Biochemist: What is the target, and where does the binder sit on it?

Structural biologist: It is a cytidine deaminase from the Parcubacteria group. The site combines a helix bearing both hydrophobic and charged side chains with neighboring strands and loops. The structures and binding effects are all predictions, not measurements, and may be mistaken.

Biochemist: The target sequence is: MKTVKGKQIRPSWEEMGMEMAELMAKRSVCLHYQVGASFWRGNKPLVSGYNGPPRRIVHCSEVGCAKETGDNGGKCRGAHAEMNAIVNAALHGISIGGATVYCSYRPCLECSKHLINAEVVRFVYKYDYDKELEATEMLKAAGIELLKYSDFLKALGKGVIK

Our first working design, a 63-residue minibinder, is: SDLPPYEQFLKMTKELKKAKGMDEFNAILAEMTKLLDGMPEGEARDAMKQMLMSLKRTLGLIN

Folding the sequences together gives this model.
Amino acid sequence: MKTVKGKQIRPSWEEMGMEMAELMAKRSVCLHYQVGASFWRGNKPLVSGYNGPPRRIVHCSEVGCAKETGDNGGKCRGAHAEMNAIVNAALHGISIGGATVYCSYRPCLECSKHLINAEVVRFVYKYDYDKELEATEMLKAAGIELLKYSDFLKALGKGVIK
Amino acid sequence: SDLPPYEQFLKMTKELKKAKGMDEFNAILAEMTKLLDGMPEGEARDAMKQMLMSLKRTLGLIN
Repeated sequence: MKTVKGKQIRPSWEEMGMEMAELMAKRSVCLHYQVGASFWRGNKPLVSGYNGPPRRIVHCSEVGCAKETGDNGGKCRGAHAEMNAIVNAALHGISIGGATVYCSYRPCLECSKHLINAEVVRFVYKYDYDKELEATEMLKAAGIELLKYSDFLKALGKGVIK
Repeated sequence: SDLPPYEQFLKMTKELKKAKGMDEFNAILAEMTKLLDGMPEGEARDAMKQMLMSLKRTLGLIN
């Protein structure tokens, strides 16, 4: 870290947003993908979530993935990080309209529908999971920016986005 | 620590990602809270406090 003329250099709120999302991902009990999401409005954190089984449901880390073991009718027990964050907003009465979402992975089509209806304005992801063209097209048609984190940082440095 | 407060907060956030159990996790959270309590009031302190509150709420550690 460098100090410039006695002033401290600190991470941007955008870096904090992605660090929060990745921290949430580390709490996931999923054996295949650990996904975390953090919703922010400007420099104000709103809600977070990570993927996994609902509260009081057995953890995949303890009993194995249901899609592999055949438990739960062979269907995944987990809810997505984005949706869990939206539900946390509802649970705690926190408005999320106008939010930028930081997430470790890009959204699937189903989550994209909910993000649109929640009126988020931007989704920033770090890693690709699966390139669902339909999700990308739906978000674009709804006017929601979908950005890879590295591209987002470059755009901020150039003053192209807020 | 020899780091400025905001660097210490970010470092501890990254250490939370590596915590091996709830005892270590809670100890790091306590150190983060102590760091914030010692910081001058301002926009950066407020945002970091709200980040910590959001994290605790999501994890079910506070109401």

Every substitution is in the binder. What's the binding verdict on Thr13Ser?

Structural biologist: Unfavorable: much weaker predicted binding. Thr13, in the binder's first helix, rests against the target's Glu19. Serine keeps the hydroxyl but lacks the methyl branch, and the mutant has no reliable placement. That branch may supply useful packing.

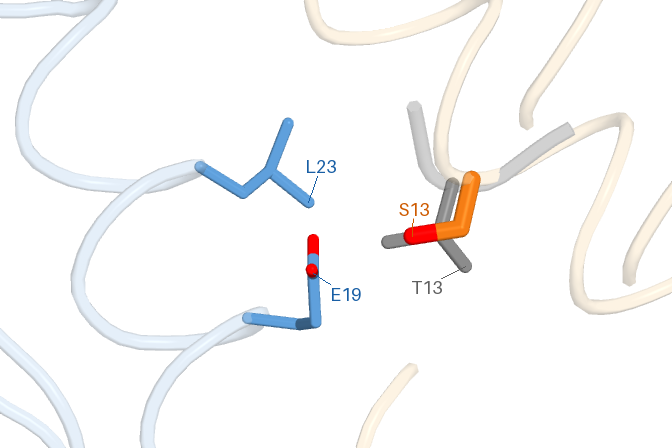
Thr13Ser near target Glu19 and Leu23, with the old side chain gray, the new one orange and target residues blue. Only one of the repeated predictions is pictured each time, with dashes for its possible hydrogen bonds; only those that persist from model to model count as bonds in the text.

Biochemist: Does the Arg57Glu mutant hold on to the target more tightly?

Structural biologist: Seemingly not; its predicted grip loosens greatly. Arg57, in the binder's third helix, lies against the target's His92. Glutamate shortens the side chain and reverses its charge, and the binding mode becomes uncertain. Arginine's flat guanidinium group may suit the histidine ring.

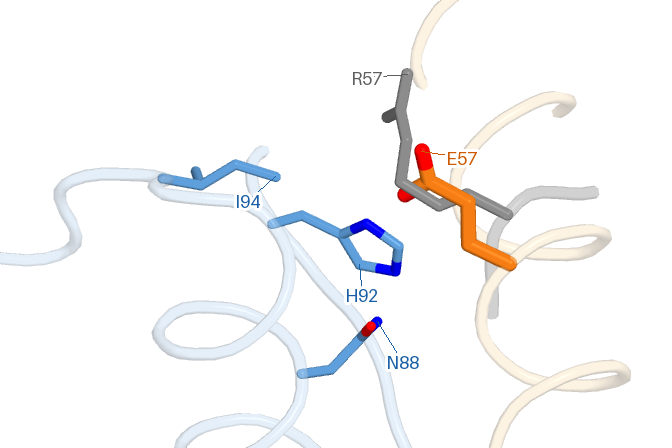
Arg57Glu with target Asn88, His92 and Ile94.

Biochemist: Tell me whether Met51Ile binds better or worse than the working design.

Structural biologist: Worse, by prediction. From the third helix, Met51 reaches the target's Met16, Met20, Trp40 and Pro45. The mutant cannot be placed with confidence. Isoleucine is also hydrophobic, but its shorter, branched shape probably fits this patch less well.

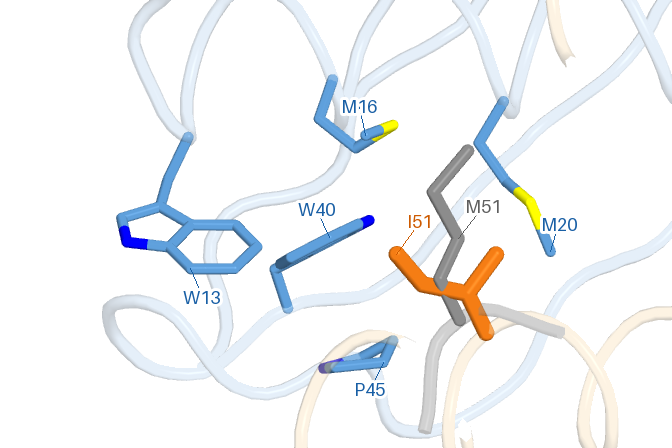
Met51Ile with target Met16, Met20, Trp40 and Pro45.

Biochemist: Briefly: Glu7Leu and binding?

Structural biologist: It is predicted to impair it severely. Glu7, in the first helix, touches the target's Met1, and with leucine no dependable complex emerges. That contact doesn't explain the loss, since leucine would ordinarily suit a methionine neighbor.

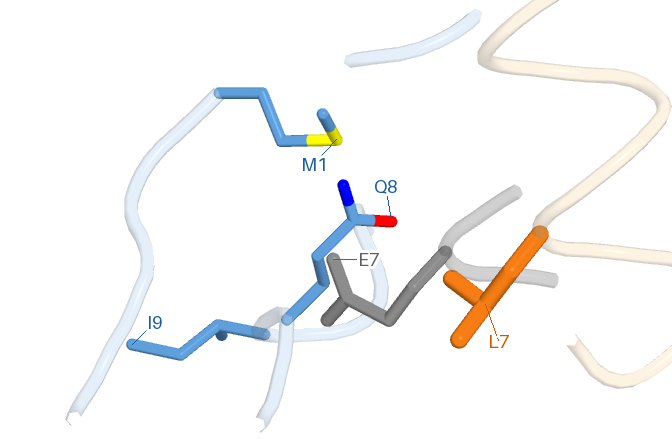
Glu7Leu with target Met1, Gln8 and Ile9.

Biochemist: What's the verdict on Phe25Ile?

Structural biologist: Unfavorable: far weaker computed binding. Phe25, in the second helix, only grazes the target's Arg27, yet the mutant's position on the target is unresolved. The ring may help support the binder's own fold.

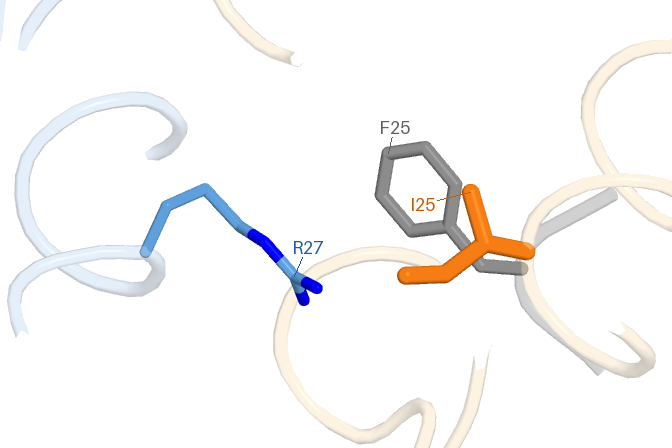
Phe25Ile laid onto the earlier design's pose, with target Arg27.

Biochemist: Does Met51Ala hold on more tightly?

Structural biologist: Seemingly not; the modelled grip loosens sharply, and no trustworthy arrangement remains. Alanine's lone methyl presumably leaves empty the space that methionine fills between the target's helix and strands.

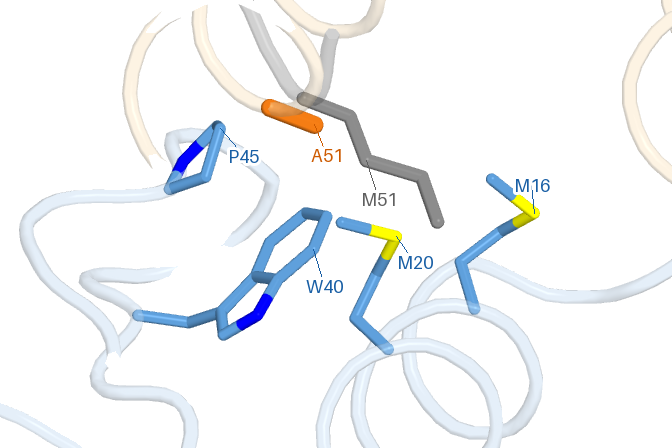
Met51Ala with target Met16, Met20, Trp40 and Pro45.

Biochemist: Is binding better or worse with Leu10Ser?

Structural biologist: Far worse, as predicted here. Leu10, in the first helix, nestles among the target's Pro11, Glu15, Met16 and Glu19. With serine, the binder finds no convincing seat. A small polar group probably cannot replace leucine's cover over the proline, methionine and glutamate stems.

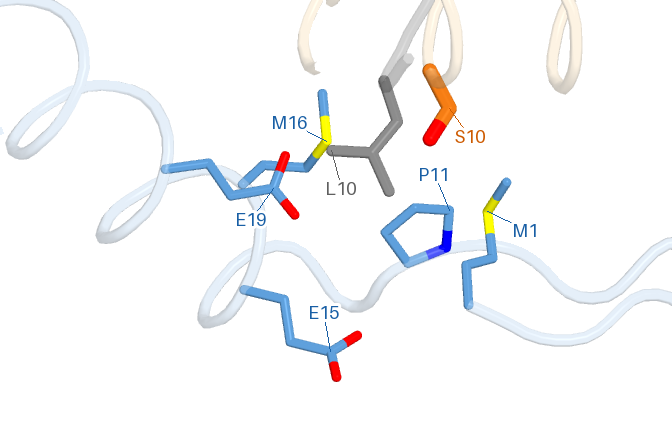
Leu10Ser with target Pro11, Glu15, Met16 and Glu19.

Biochemist: Briefly: Phe25Leu and binding?

Structural biologist: It impairs predicted binding greatly and leaves the bound geometry in doubt. The marginal contact with the target's Arg27 doesn't account for that. Since neither leucine nor isoleucine stands in for phenylalanine, I infer that the ring's size or shape matters.

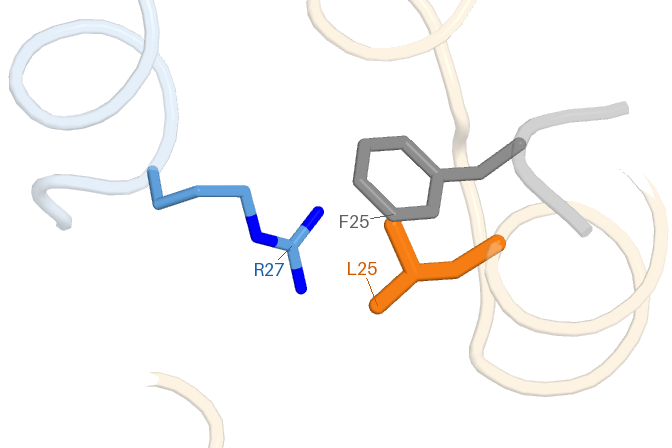
Phe25Leu with target Arg27.

Biochemist: What's the binding verdict on Pro4Asn?

Structural biologist: Indifferent: no real predicted change. Pro4, in the loop before the first helix, touches the target's Met1. Asparagine instead hydrogen-bonds to the backbone of the target's Ile9, apparently an even trade. The starting sequence remains the working design.

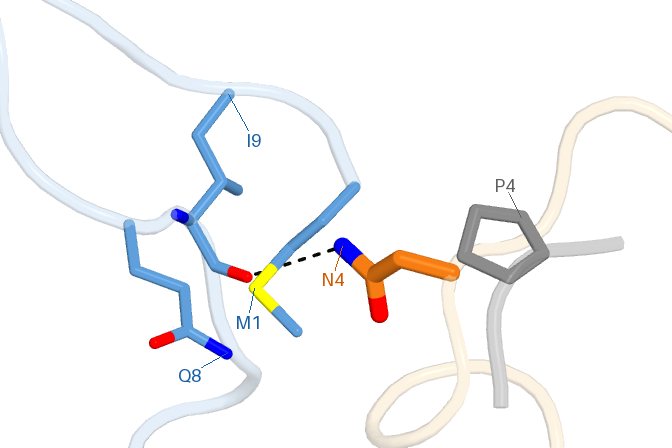
Pro4Asn with target Met1, Gln8 and Ile9.

Biochemist: Does the Tyr6Phe mutant hold on more tightly?

Structural biologist: Seemingly yes, with a large predicted gain. Tyr6, in the first helix, meets only the target's Pro11. Phenylalanine keeps that contact and adds the target's Ser12, Trp13 and Met16. Without a hydroxyl, which is costly to bury unpaired, the ring can probably settle further into this largely nonpolar patch. Phe6 enters the working design.

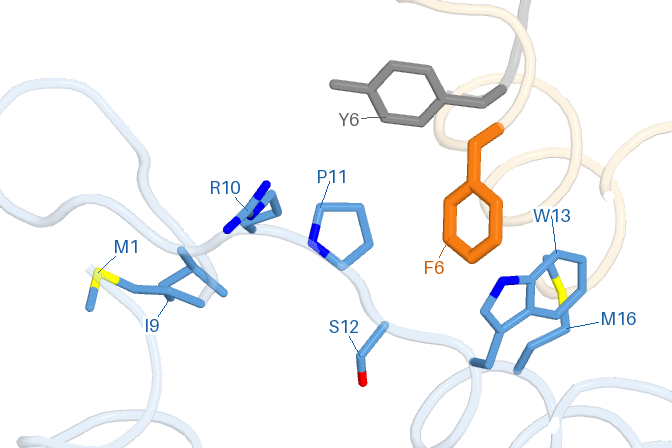
Tyr6Phe with target Pro11, Ser12, Trp13 and Met16.

Biochemist: Tell me whether adding Ala47Ser leaves binding better or worse.

Structural biologist: Better, in the prediction. Ala47, in the third helix, leans on the target's Trp13. Serine preserves that and hydrogen-bonds to the backbone of the target's Asn43, while the binder's Thr58 gains a hydrogen bond to the target's Ser48. The hydroxyl seems to find a partner while adding little bulk. Ser47 is carried forward.

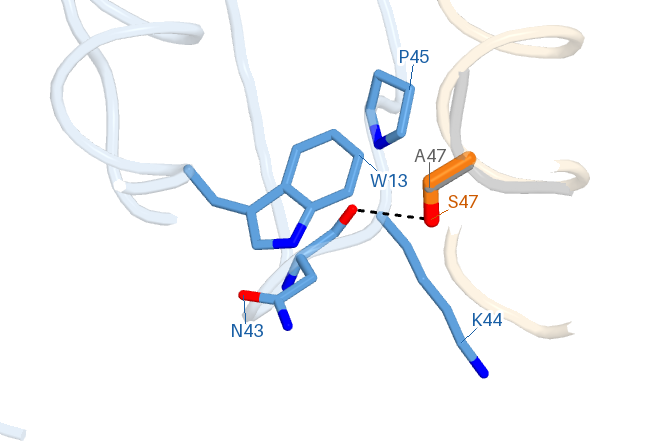
Ala47Ser with target Trp13, Asn43, Lys44 and Pro45.

Biochemist: Briefly: Thr13Ile and binding?

Structural biologist: No appreciable effect is predicted. Isoleucine retains the contact with the target's Glu19 and also reaches its Leu23, but the binder's Thr58 loses its newly gained hydrogen bond. These changes may cancel, and a similarly branched side chain appears to serve without a hydroxyl. Thr13 stays.

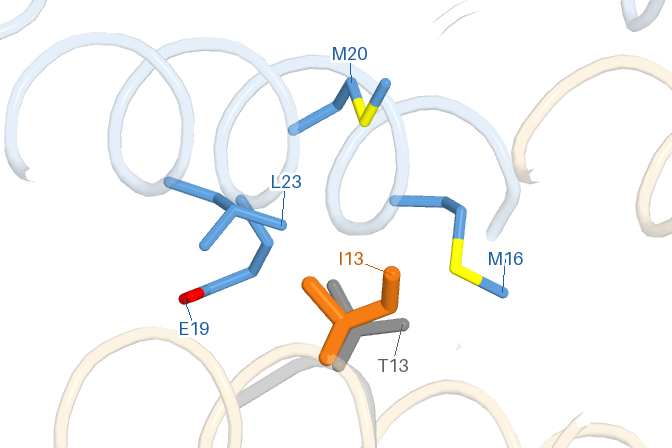
Thr13Ile with target Met16, Glu19, Met20 and Leu23.

Biochemist: What's the verdict on Ala44Asp?

Structural biologist: Indifferent: computed binding is about equal. Ala44, in the third helix, just brushes the target's Trp13, whereas aspartate lies against it and forms a hydrogen bond with it. The cost of stripping water from a carboxylate may offset that bond. Ala44 is retained.

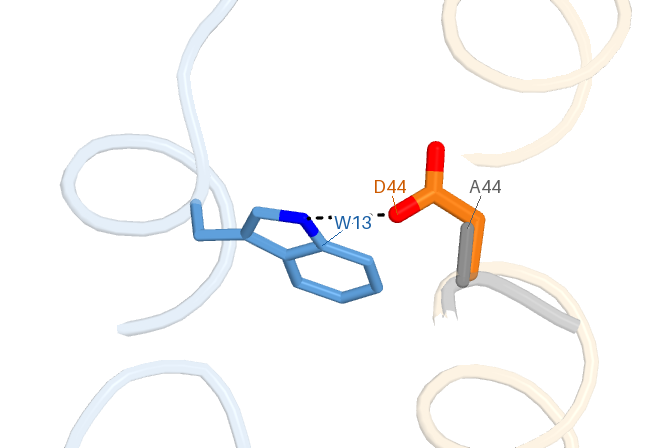
Ala44Asp with target Trp13.

Biochemist: Does Arg57Lys hold the target more tightly?

Structural biologist: Seemingly not; the expected grip is far looser. Arginine lies against the target's His92, but lysine yields no credible bound structure. With both lysine and glutamate faring badly, positive charge alone looks insufficient, and arginine's reach or flat end probably matters.

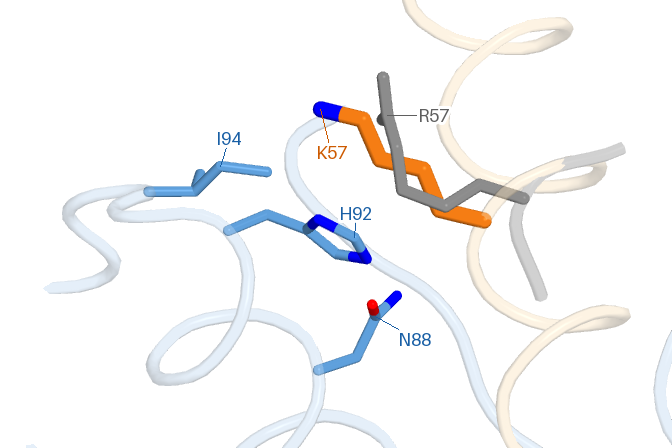
Arg57Lys with target Asn88, His92 and Ile94.

Biochemist: Does Thr13Tyr bind better or worse than the working design?

Structural biologist: Much worse, as modelled. Where threonine touches just the target's Glu19, tyrosine also reaches its Met16 and Leu23 and hydrogen-bonds to the backbone of its Glu19 and Met20. Some contacts appear elsewhere too, but the binder's Phe6 loses the target's Ser12 and Met16, and the binder's Glu7 loses the target's Pro11. The bulky ring may shift the first helix, sacrificing packing worth more than it adds.

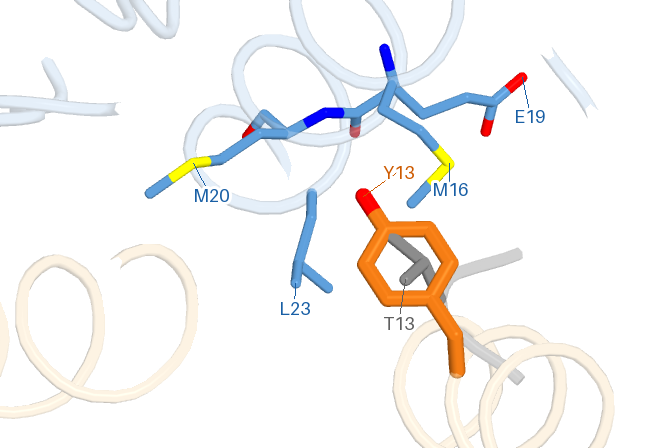
Thr13Tyr with target Met16, Glu19, Met20 and Leu23.

Biochemist: Briefly: Leu59Gln and binding?

Structural biologist: It is expected to impair it heavily. Leu59, in the third helix, sits against the target's Met24 and Arg27. With glutamine, the binder's placement is unreliable. A polar amide is probably a poor match for methionine and the hydrocarbon stem of arginine.

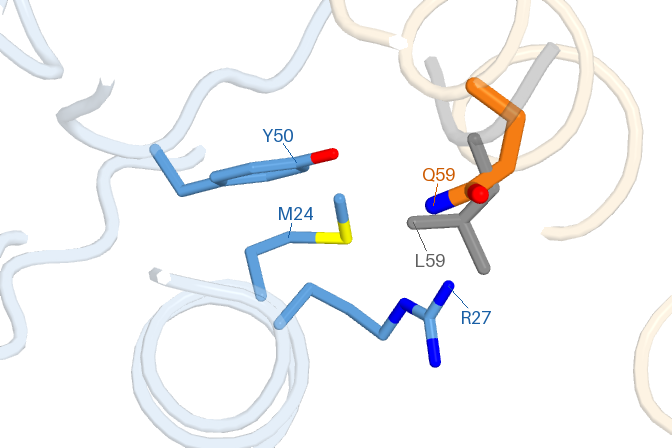
Leu59Gln with target Met24, Arg27 and Tyr50.

Biochemist: What's the binding verdict on Leu55Ile?

Structural biologist: Favorable: stronger predicted binding. Leu55, in the third helix, contacts the target's Met20, Leu23 and Met24. Isoleucine gives up Met20 and keeps the others, while the binder's Leu59 gains the target's Tyr50. Moving the branch nearer the backbone may let this end of the helix sit more snugly. Ile55 joins the working design.

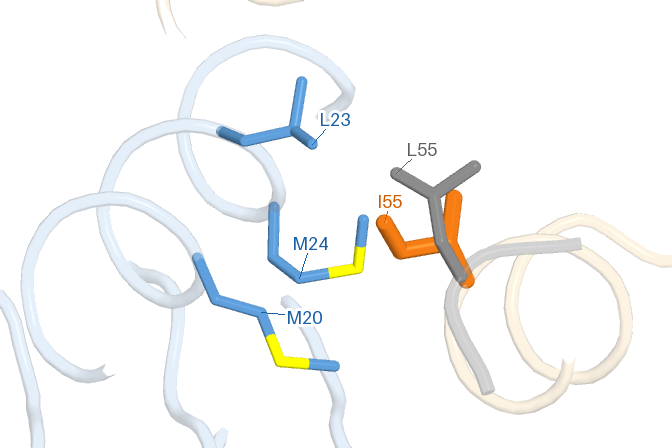
Leu55Ile with target Met20, Leu23 and Met24.

Biochemist: Does the Leu59His mutant hold on more tightly?

Structural biologist: Seemingly not; its computed grip weakens drastically. Leu59 now rests against the target's Arg27 and Tyr50, and histidine leaves the complex poorly defined. Together with the glutamine result, this suggests that the spot prefers a nonpolar side chain.

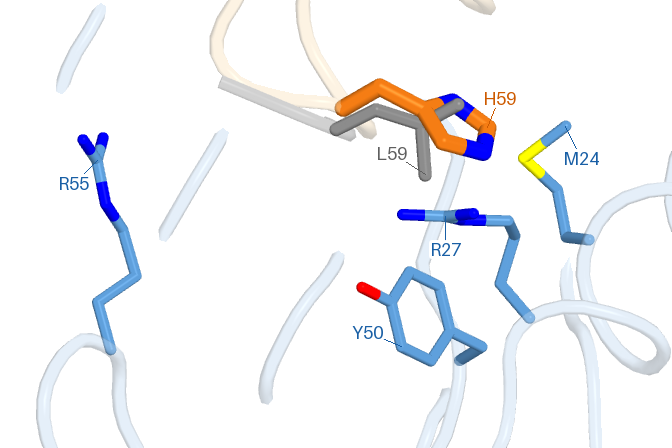
Leu59His with target Met24, Arg27, Tyr50 and Arg55.

Biochemist: Tell me whether Met51Gln leaves binding better or worse.

Structural biologist: Worse, according to the prediction. Glutamine still reaches the target's Met16, Met20 and Trp40, but not its Pro45. The binder's Ile55 picks up the target's Met20, while the binder's Thr58 loses a hydrogen bond to the target's Ser48. Glutamine has roughly methionine's length, but burying its amide among hydrophobic groups is probably costly. Met51 stays.

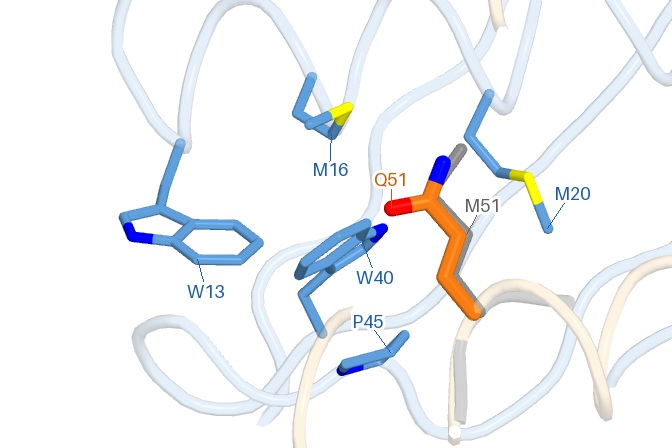
Met51Gln with target Met16, Met20, Trp40 and Pro45.

Biochemist: Which design comes out best overall?

Structural biologist: Tyr6Phe+Ala47Ser+Leu55Ile, which is predicted to bind far better than the start and has a confidently modelled interface. Its sequence is: SDLPPFEQFLKMTKELKKAKGMDEFNAILAEMTKLLDGMPEGEARDSMKQMLMSIKRTLGLIN

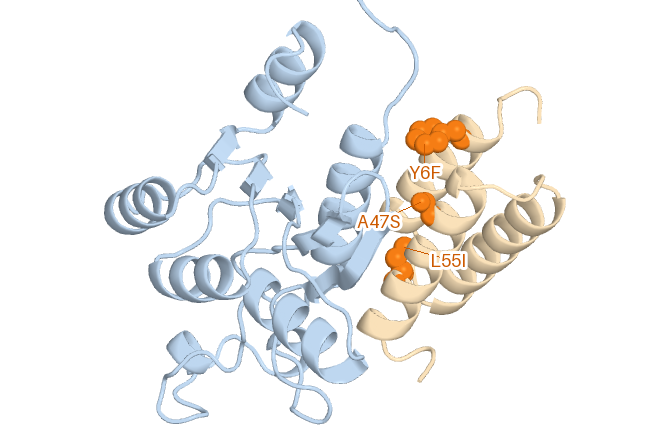
The whole final complex, with the target pale blue, the binder pale orange and the side chains of Tyr6Phe+Ala47Ser+Leu55Ile as orange spheres.

Biochemist: So what does this target want from a binder?

Structural biologist: The predictions favor closely fitted hydrophobic side chains on the binder's first and third helices, bordered by polar contacts. On the first helix, that means phenylalanine at 6, leucine at 10 and a compact branched residue, threonine or isoleucine, at 13. The binder's Lys14 and Lys17 form modelled salt bridges with the target's glutamates, though no mutant tests them.

On the third helix, they favor serine at 47 to bond with the target's backbone, flexible nonpolar methionine at 51, isoleucine at 55, arginine at 57 and leucine at 59. The binder's Ser54 and Thr58, also untested, hydrogen-bond to the target's Ser48. Glu7 and Phe25 are worth keeping in the binder, although their contacts don't reveal why.

The predictions argue against shrinking positions 10, 13 or 51, crowding 13 with a large ring, putting polar groups at 51 or 59, and treating lysine as equivalent to arginine at 57. They favor shape and chemistry that fit the whole interface over an extra contact or hydrogen bond for its own sake.